The starting design is an 80-residue helical minibinder that lays its third helix against a PTS EIIA type-2 domain-containing protein from Enterococcus.

Target sequence: MDIGQLIDERFILFDEQIRTKEELFTQASVLFESSGVISNIKKYKNDLFRREKQTSTGIEDHFGIPHAKSKAVLRPAIAFVKSSPITDYQAIDGTAVTYSFVIAVPEKSTDDHLIILSNLARLLMHEGFRNAVKKAEDASDIINNIQSNQSEKREPV

Starting binder: MELSDEEIERKRREAFRRLFRRLGPEEYGRPAVIREFEREFRRVVGDPSEEDLKPARILFYALWIGATDPEDISRELRRQ

Predicted complex (target, then binder):
């Protein structure tokens, strides 16, 4: 599954007013609901928090990949949010998550979930991609960075 | 020394298989496992630079947190 097909400018938000995990999950849920990706903001947001309680979805270098399987999700999609540093959302290296790829997957599509995360992880492992995201100023920068750096490697762990 | 993307993936898989042989099912999904992954990666590579270790660590952790069921992780790893 090509992650460039799961993200578009409607799912891309630059908003420095977002400073908490609650605000991040709310705004991502609003973006998804307004575009028909999810059927219920409260349900999807609660599922994000439930997943986050299990283990942090903050990765490294200010990046996070918050995700949840949810009955509220009608089709797979990825949102990107650049926020202020979110101090209640820390990556494993102790950095505050600032760049989030929020992943929505229907509950019955478990294998798609890992494929999406694998393909995104293969982008995130590269410093050049992370730096390009940090320098991005608008939605087209994010979309172009994903398209120009995307790998066709989709093998599971 | 820098490894290619393909070598990083291959070495990460080998390190993960070694880690899996030592872990019980109750340890899956624990974020502290990342230090144990780094230990195994150092064993497989020898003396990895941070430029090699960091991408392997990011790929490992992203895939690790994507698993929704420790038993699914265990089953998938045994099939590989």
């Amino acid at each position: 599954m090509d992650i460039g097909q799961l993200i578009d400018e409607r799912f891309i938000l630059f908003d420095e007013q977002i400073r908490t995990k609650e605000e991040l999950f709310t705004q991502a849920s609003v973006l998804f609901e307004s575009s028909g990706v999810i059927s219920n903001i409260k349900k999807y947001k609660n599922d994000l928090f439930r997943r986050e309680k299990q283990t942090s979805t903050g990765i490294e270098d200010h990046f996070g990949i918050p995700h949840a399987k949810s009955k509220a999700v009608l089709r797979p999609a990825i949102a990107f949010v650049k926020s202020s540093p979110i101090t209640d959302y820390q990556a494993i290296d102790g950095t505050a998550v600032t760049y989030s790829f929020v992943i929505a997957v229907p509950e019955k599509s478990t294998d798609d979930h890992l494929i999406i995360l694998s393909n995104l992880a293969r982008l995130l492992m590269h410093e050049g991609f992370r730096n390009a995201v940090k320098k991005a100023e608008d939605a087209s920068d994010i979309i172009n960075n994903i398209q120009s750096n995307q790998s066709e490697k989709r093998e599971p762990v | 020394m820098e490894l290619s993307d393909e070598e990083i993936e291959r070495k990460r898989r080998e390190a993960f298989r070694r880690l899996f042989r030592r872990l019980g099912p109750e340890e899956y999904g624990r974020p502290a496992v990342i230090r144990e992954f780094e230990r195994e990666f150092r064993r497989v590579v020898g003396d990895p630079s941070e430029e090699d270790l960091k991408p392997a660590r990011i790929l490992f952790y992203a895939l690790w947190i994507g698993a929704t069921d420790p038993e699914d992780i265990s089953r998938e790893l045994r099939r590989q």

Every structure and binding outcome here comes from computation, not experiment.

Along helix 3, binder Ile58, Leu59, Ala62 and Leu63 cover a largely nonpolar surface that includes target Ile59, Ala121, Leu124 and Met125. Binder Tyr61 and Ile65 meet neighbouring target loops. Salt bridges join binder Arg57 to target Glu60 and binder Glu9 to target Arg122.

In round 1, it is through p.Ala62Trp and p.Leu63Tyr that the binder is modified, and its predicted affinity falls sharply. Originally, binder Ala62 rests on target Ala121, and binder Leu63 on target Ser118 and Val157. The variant cannot be placed reliably, perhaps because the aromatic rings keep the helix from settling.

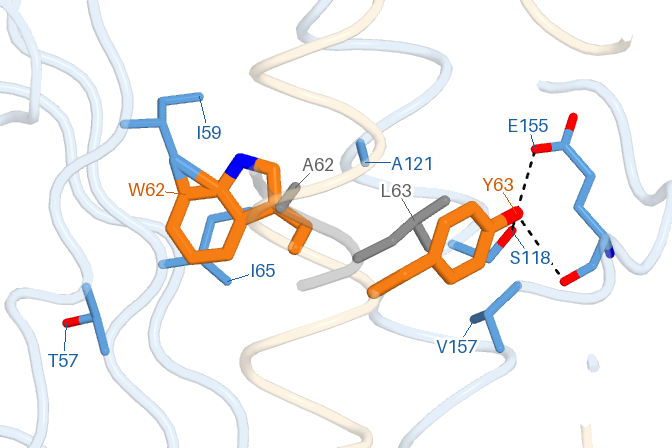
The substitutions p.Ala62Trp and p.Leu63Tyr, with old side chains gray, new ones orange, and target residues, including Ser118, Ala121 and Val157, blue. The close-ups each come from a single predicted structure, whose polar contacts are dashed; only those that persist from model to model count as bonds in the text.

In round 2, p.Tyr61Ile with p.Ile65Gly probably impairs binding, according to the prediction. Binder Ile61 still touches target Ile59 and Ile92 but lacks tyrosine's hydrogen bond to the target Ser56 backbone. Glycine keeps the backbone hydrogen bonds to target Arg51 and His67 while giving up the packing against target Thr57, Ile65 and His67.

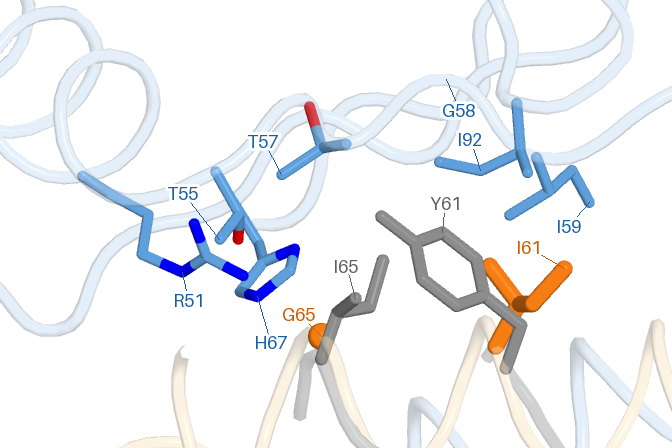
The substitutions p.Tyr61Ile and p.Ile65Gly near target Thr57, Ile59, His67 and Ile92.

As long as round 3's p.Ala62Tyr and p.Ile65Tyr are included, the binder is expected to fall far short of the best design so far, still the starting one. No dependable binding mode emerges. Tyrosine may be too large against target Ala121, beside target Thr57 and His67, or in both places.

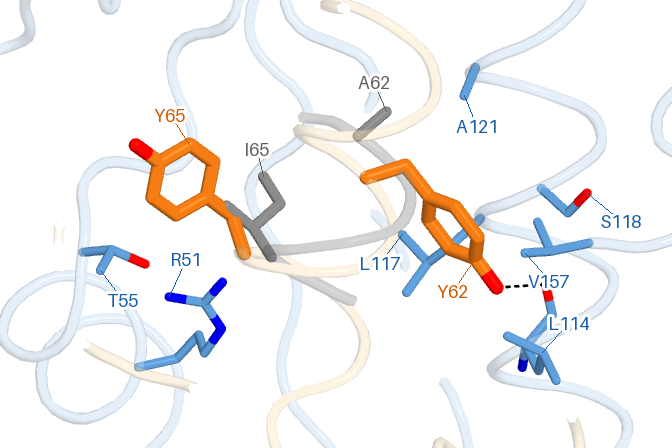
The substitutions p.Ala62Tyr and p.Ile65Tyr with target Arg51, Thr55, Leu117 and Ala121.

Round 4's variant, p.Ile58Arg with p.Tyr61Thr, gives a large predicted affinity loss. Its placement is uncertain, so we reason from the old contacts: arginine brings charge toward target Ile59, Leu124 and Met125, while threonine may be too short to reach target Ile92.

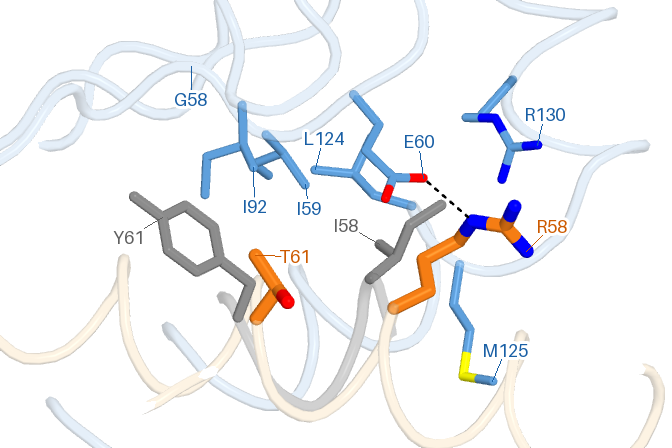
The substitutions p.Ile58Arg and p.Tyr61Thr among target Ile59, Glu60, Ile92 and Leu124.

Round 5 modifies the binder through p.Glu6Val and p.Ala62Gln, and computed affinity drops steeply. Again there is no trustworthy pose. Binder Glu6 has no lasting target contact to lose, so crowding at target Ala121 is the likelier cause, although the pairing leaves this unproven.

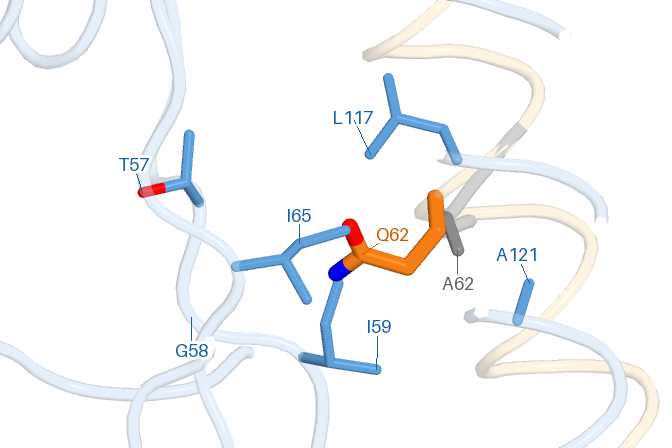
The p.Ala62Gln variant laid onto the earlier design's pose, near target Ile59, Leu117 and Ala121.

In round 6, p.Asp5Trp with p.Tyr28Ile is predicted to improve binding. On helix 1, binder Asp5 only grazes target His126, whereas tryptophan lies against target Met125, His126 and Arg154. Binder loop position 28 makes no steady contact either way, so the broad indole ring plausibly supplies the gain. Both substitutions are carried forward.

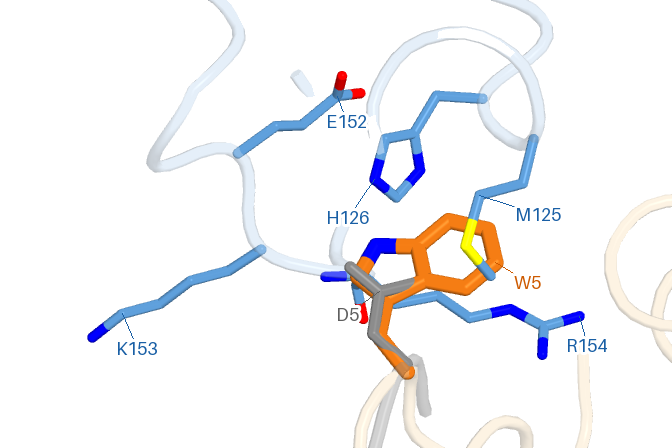
The substitution p.Asp5Trp beside target Met125, His126 and Arg154.

With round 7's p.Arg12Met and p.Tyr61Arg included, the binder is expected to outbind the best design so far by a wide margin. Binder Arg61 keeps the contact with target Ile92 and trades those with target Ser56 and Ile59 for a salt bridge to target Glu60. Its long, positively charged side chain seems suited to this partly greasy, partly acidic spot. Binder Met12, on helix 1, has no stable partner, but binder Glu2 now pairs with target Arg154, and binder Ile8 meets target Met125. Both substitutions are kept.

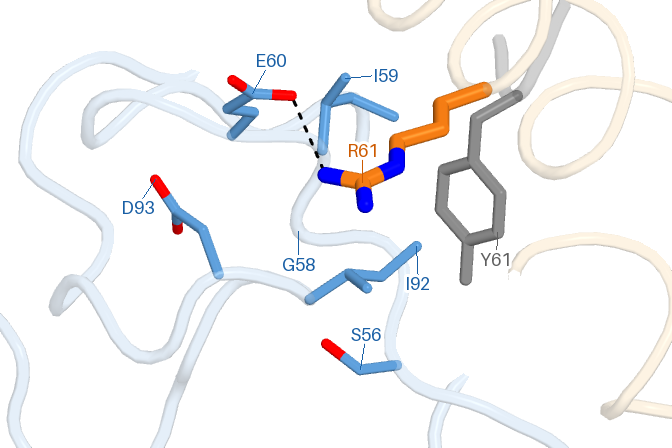
The substitution p.Tyr61Arg beside target Ile59, Glu60 and Ile92.

Round 8's variant, p.Arg61Tyr with p.Asp72Glu, shows a large predicted affinity loss. Tyrosine regains target Ile59 but forfeits the bridge to target Glu60. On helix 4, binder Glu72 bridges to target Lys69 and touches target Leu114, yet these additions do not rescue the design.

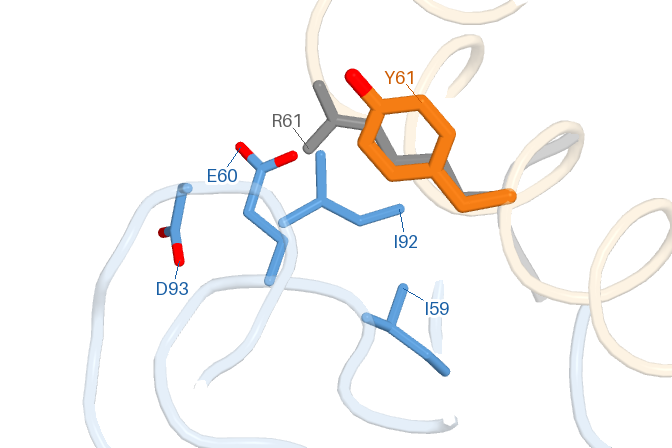
The substitution p.Arg61Tyr with target Ile59, Glu60 and Ile92.

In round 9, it is through p.Trp5Val and p.Asp72Glu that the binder changes, and modelled affinity falls heavily. Valine retains target Met125 and His126 but cannot reach target Lys153 and Arg154, and binder Glu2 and Leu3 also release that arginine. Binder Glu72 touches target Leu114.

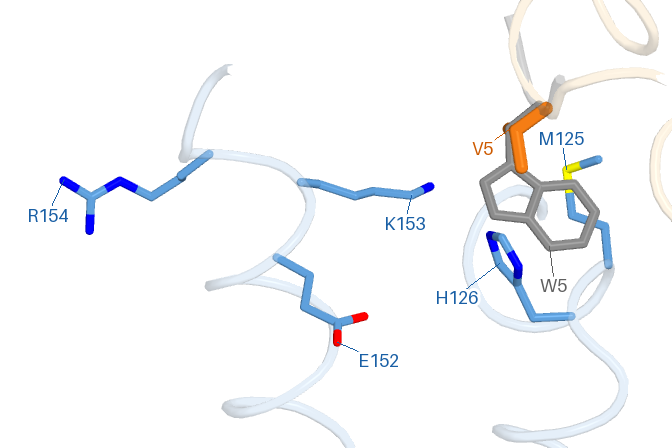
The substitution p.Trp5Val near target Met125, His126, Lys153 and Arg154.

In round 10, p.Trp5Val with p.Asp69Ser probably impairs binding severely, as modelled. Binder loop position 69 has no steady contact before or after. The same contacts with target Lys153 and Arg154 vanish, suggesting that tryptophan helps hold the binder's N-terminus there.

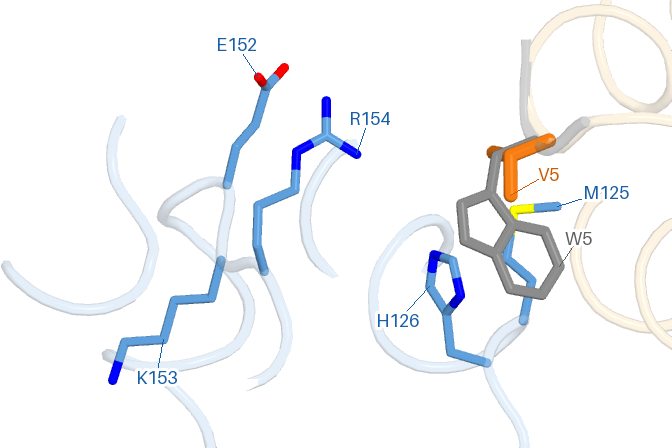
The substitution p.Trp5Val with target His126, Glu152, Lys153 and Arg154.

As long as it carries round 11's p.Asp69Ser and p.Asp72Glu, the binder is predicted to trail the best design so far badly. Binder Glu72 engages target Lys69, His113 and Leu114, and binder Arg61 gains hydrogen bonds, while helix 3 loses some packing against target Glu60, Arg122 and Arg130. These mixed changes do not explain so large a drop, and they warn against assuming that either substitution is harmless in other pairings.

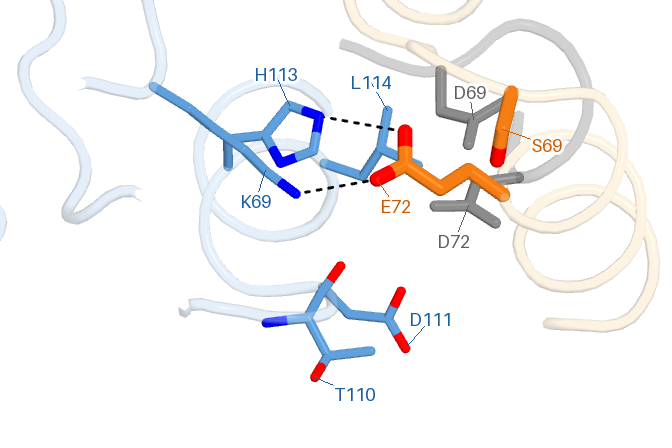
The substitutions p.Asp69Ser and p.Asp72Glu near target Lys69, His113 and Leu114.

Round 12's variant, p.Asp52Thr with p.Asp69Ser, brings a large computed affinity loss. Binder Asp52, on helix 3, forms a salt bridge with target Arg154 that neutral threonine cannot replace. Binder Glu2 and Leu3 lose that arginine too. Binder Ser69 has no steady contact but may share the responsibility.

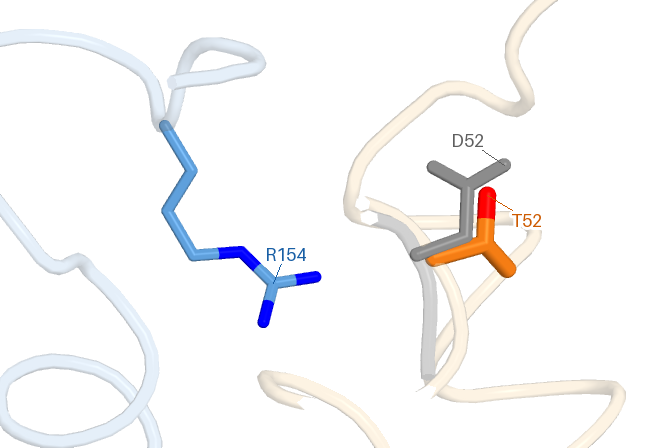
The substitution p.Asp52Thr beside target Arg154.

Round 13 alters the binder through p.Pro55Phe and p.Ala67Phe, and predicted affinity plunges. Binder Phe55 extends beyond proline's partner, target Met125, to target Ala121 and Arg122, while binder Phe67 reaches from its loop to target Leu114. The binder shifts, perhaps to accommodate the rings, and its Trp5 leaves target His126.

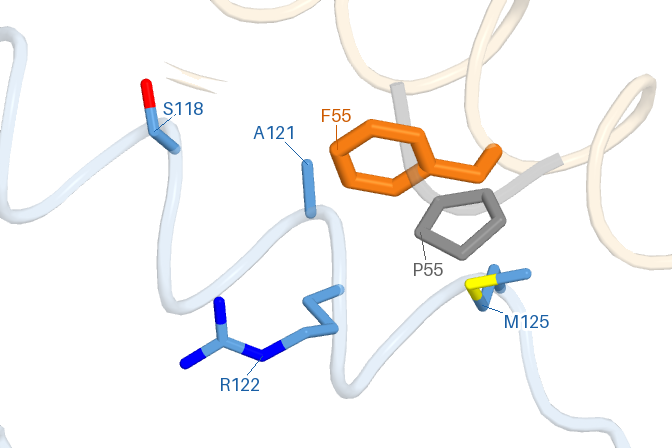
The substitution p.Pro55Phe, with the old binder laid onto the new pose, near target Ala121, Arg122 and Met125.

In round 14, p.Glu27Pro with p.Arg61Tyr is expected to weaken binding greatly. Binder loop position 27 has no regular target partner in either form. Tyrosine recovers its hydrogen bond to target Ser56, but the bridge to target Glu60 disappears. As in round 8, this points to the value of the charge pair.

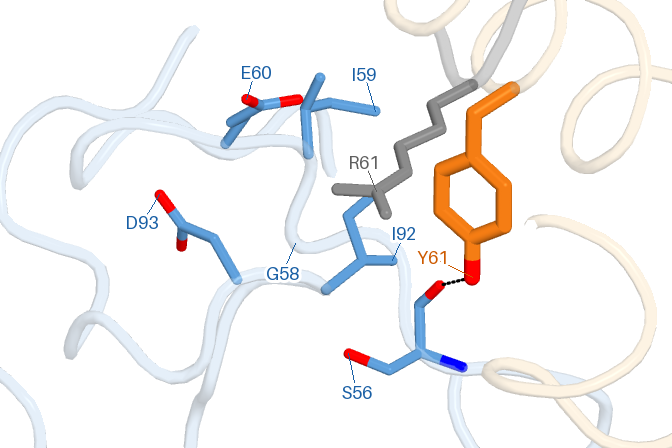
The substitution p.Arg61Tyr among target Ser56, Ile59, Glu60 and Ile92.

With round 15's p.Lys54Glu and p.Ile65Ser in place, the binder is predicted to lag well behind the best design so far, a large loss. Glutamate should relieve the repulsion between binder Lys54 and target Arg130, but no reliable pose is found. Small, polar serine may fail to replace isoleucine's packing against target Thr57, Ile59 and Ile92.

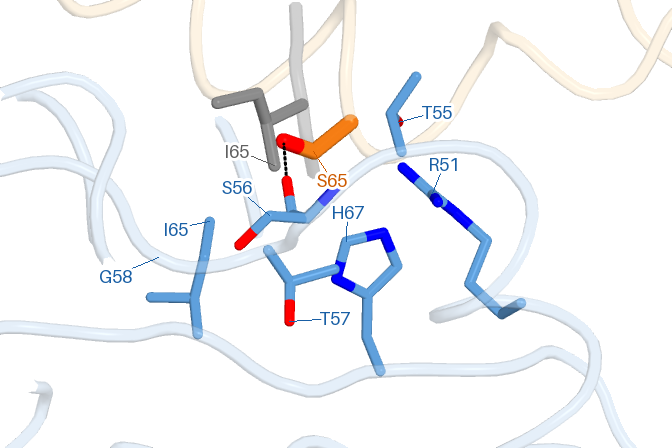
The substitution p.Ile65Ser near target Arg51, Thr57 and His67.

Round 16's variant, p.Pro55Ala with p.Ile58Leu, yields a steep predicted affinity loss. Alanine only brushes target Met125, and leucine keeps target Arg130 while losing target Glu60 and Leu124. The pose moves, and binder Leu59 and Leu63 shed contacts too, suggesting that shape matters here as well as hydrophobicity.

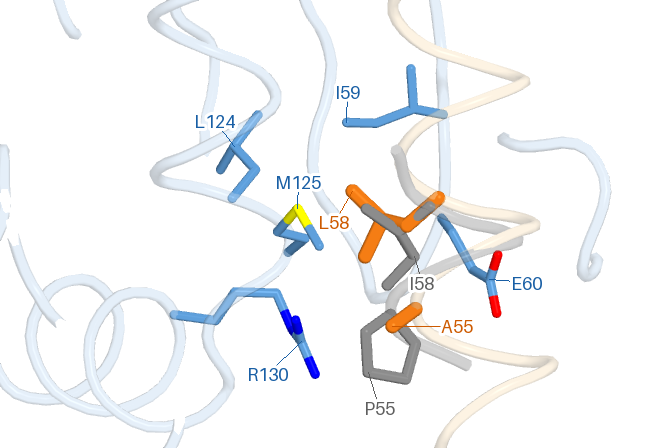
The substitutions p.Pro55Ala and p.Ile58Leu with target Glu60, Leu124, Met125 and Arg130.

In round 17, it is through p.Trp5Tyr and p.Ile58Phe that the binder is modified, and its predicted affinity falls. Binder Phe58 adds contacts with target Ile59 and Met125, but binder Tyr5, like valine, misses target Lys153 and Arg154. The shorter reach may outweigh the extra packing.

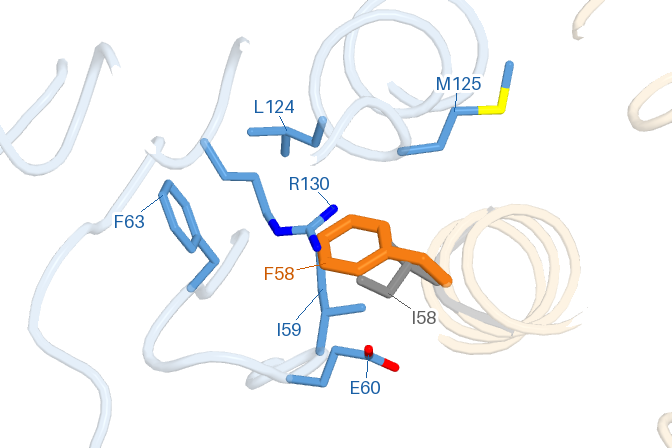
The substitution p.Ile58Phe among target Ile59, Glu60, Leu124, Met125 and Arg130.

The best design overall is that of round 7, carrying p.Asp5Trp, p.Arg12Met, p.Tyr28Ile and p.Tyr61Arg. It is predicted to bind far better than the start, and its interface is modelled with confidence.

Final binder: MELSWEEIERKMREAFRRLFRRLGPEEIGRPAVIREFEREFRRVVGDPSEEDLKPARILFRALWIGATDPEDISRELRRQ

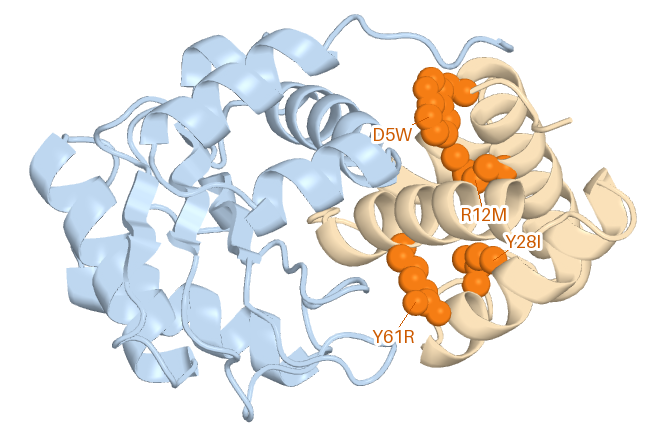
The whole final complex, with the target pale blue, the binder pale orange, and side chains that differ from the start as orange spheres.

Against this target, the predictions favor a closely fitted helix 3. Binder Pro55, Ile58, Leu59 and Leu63 supply nonpolar packing along the target surface from Leu117 to Met125, a small Ala62 faces target Ala121, and binder Ile65 sits against target Thr57, Ile59 and Ile92. Around this core, they favor arginine at binder position 61, joining binder Arg57 at target Glu60; tryptophan at binder position 5, reaching from target Met125 to Arg154; and acidic binder residues 2 and 52 beside that arginine.

Since the substitutions come in pairs, each preference is an inference. With that caution, the predictions discourage enlarging binder Ala62, shrinking Trp5, or replacing Pro55, Ile58, Arg61 or Ile65. They also favor leaving binder Asp52, Asp69 and Asp72 alone, though the contacts offer no clear reason for the last two.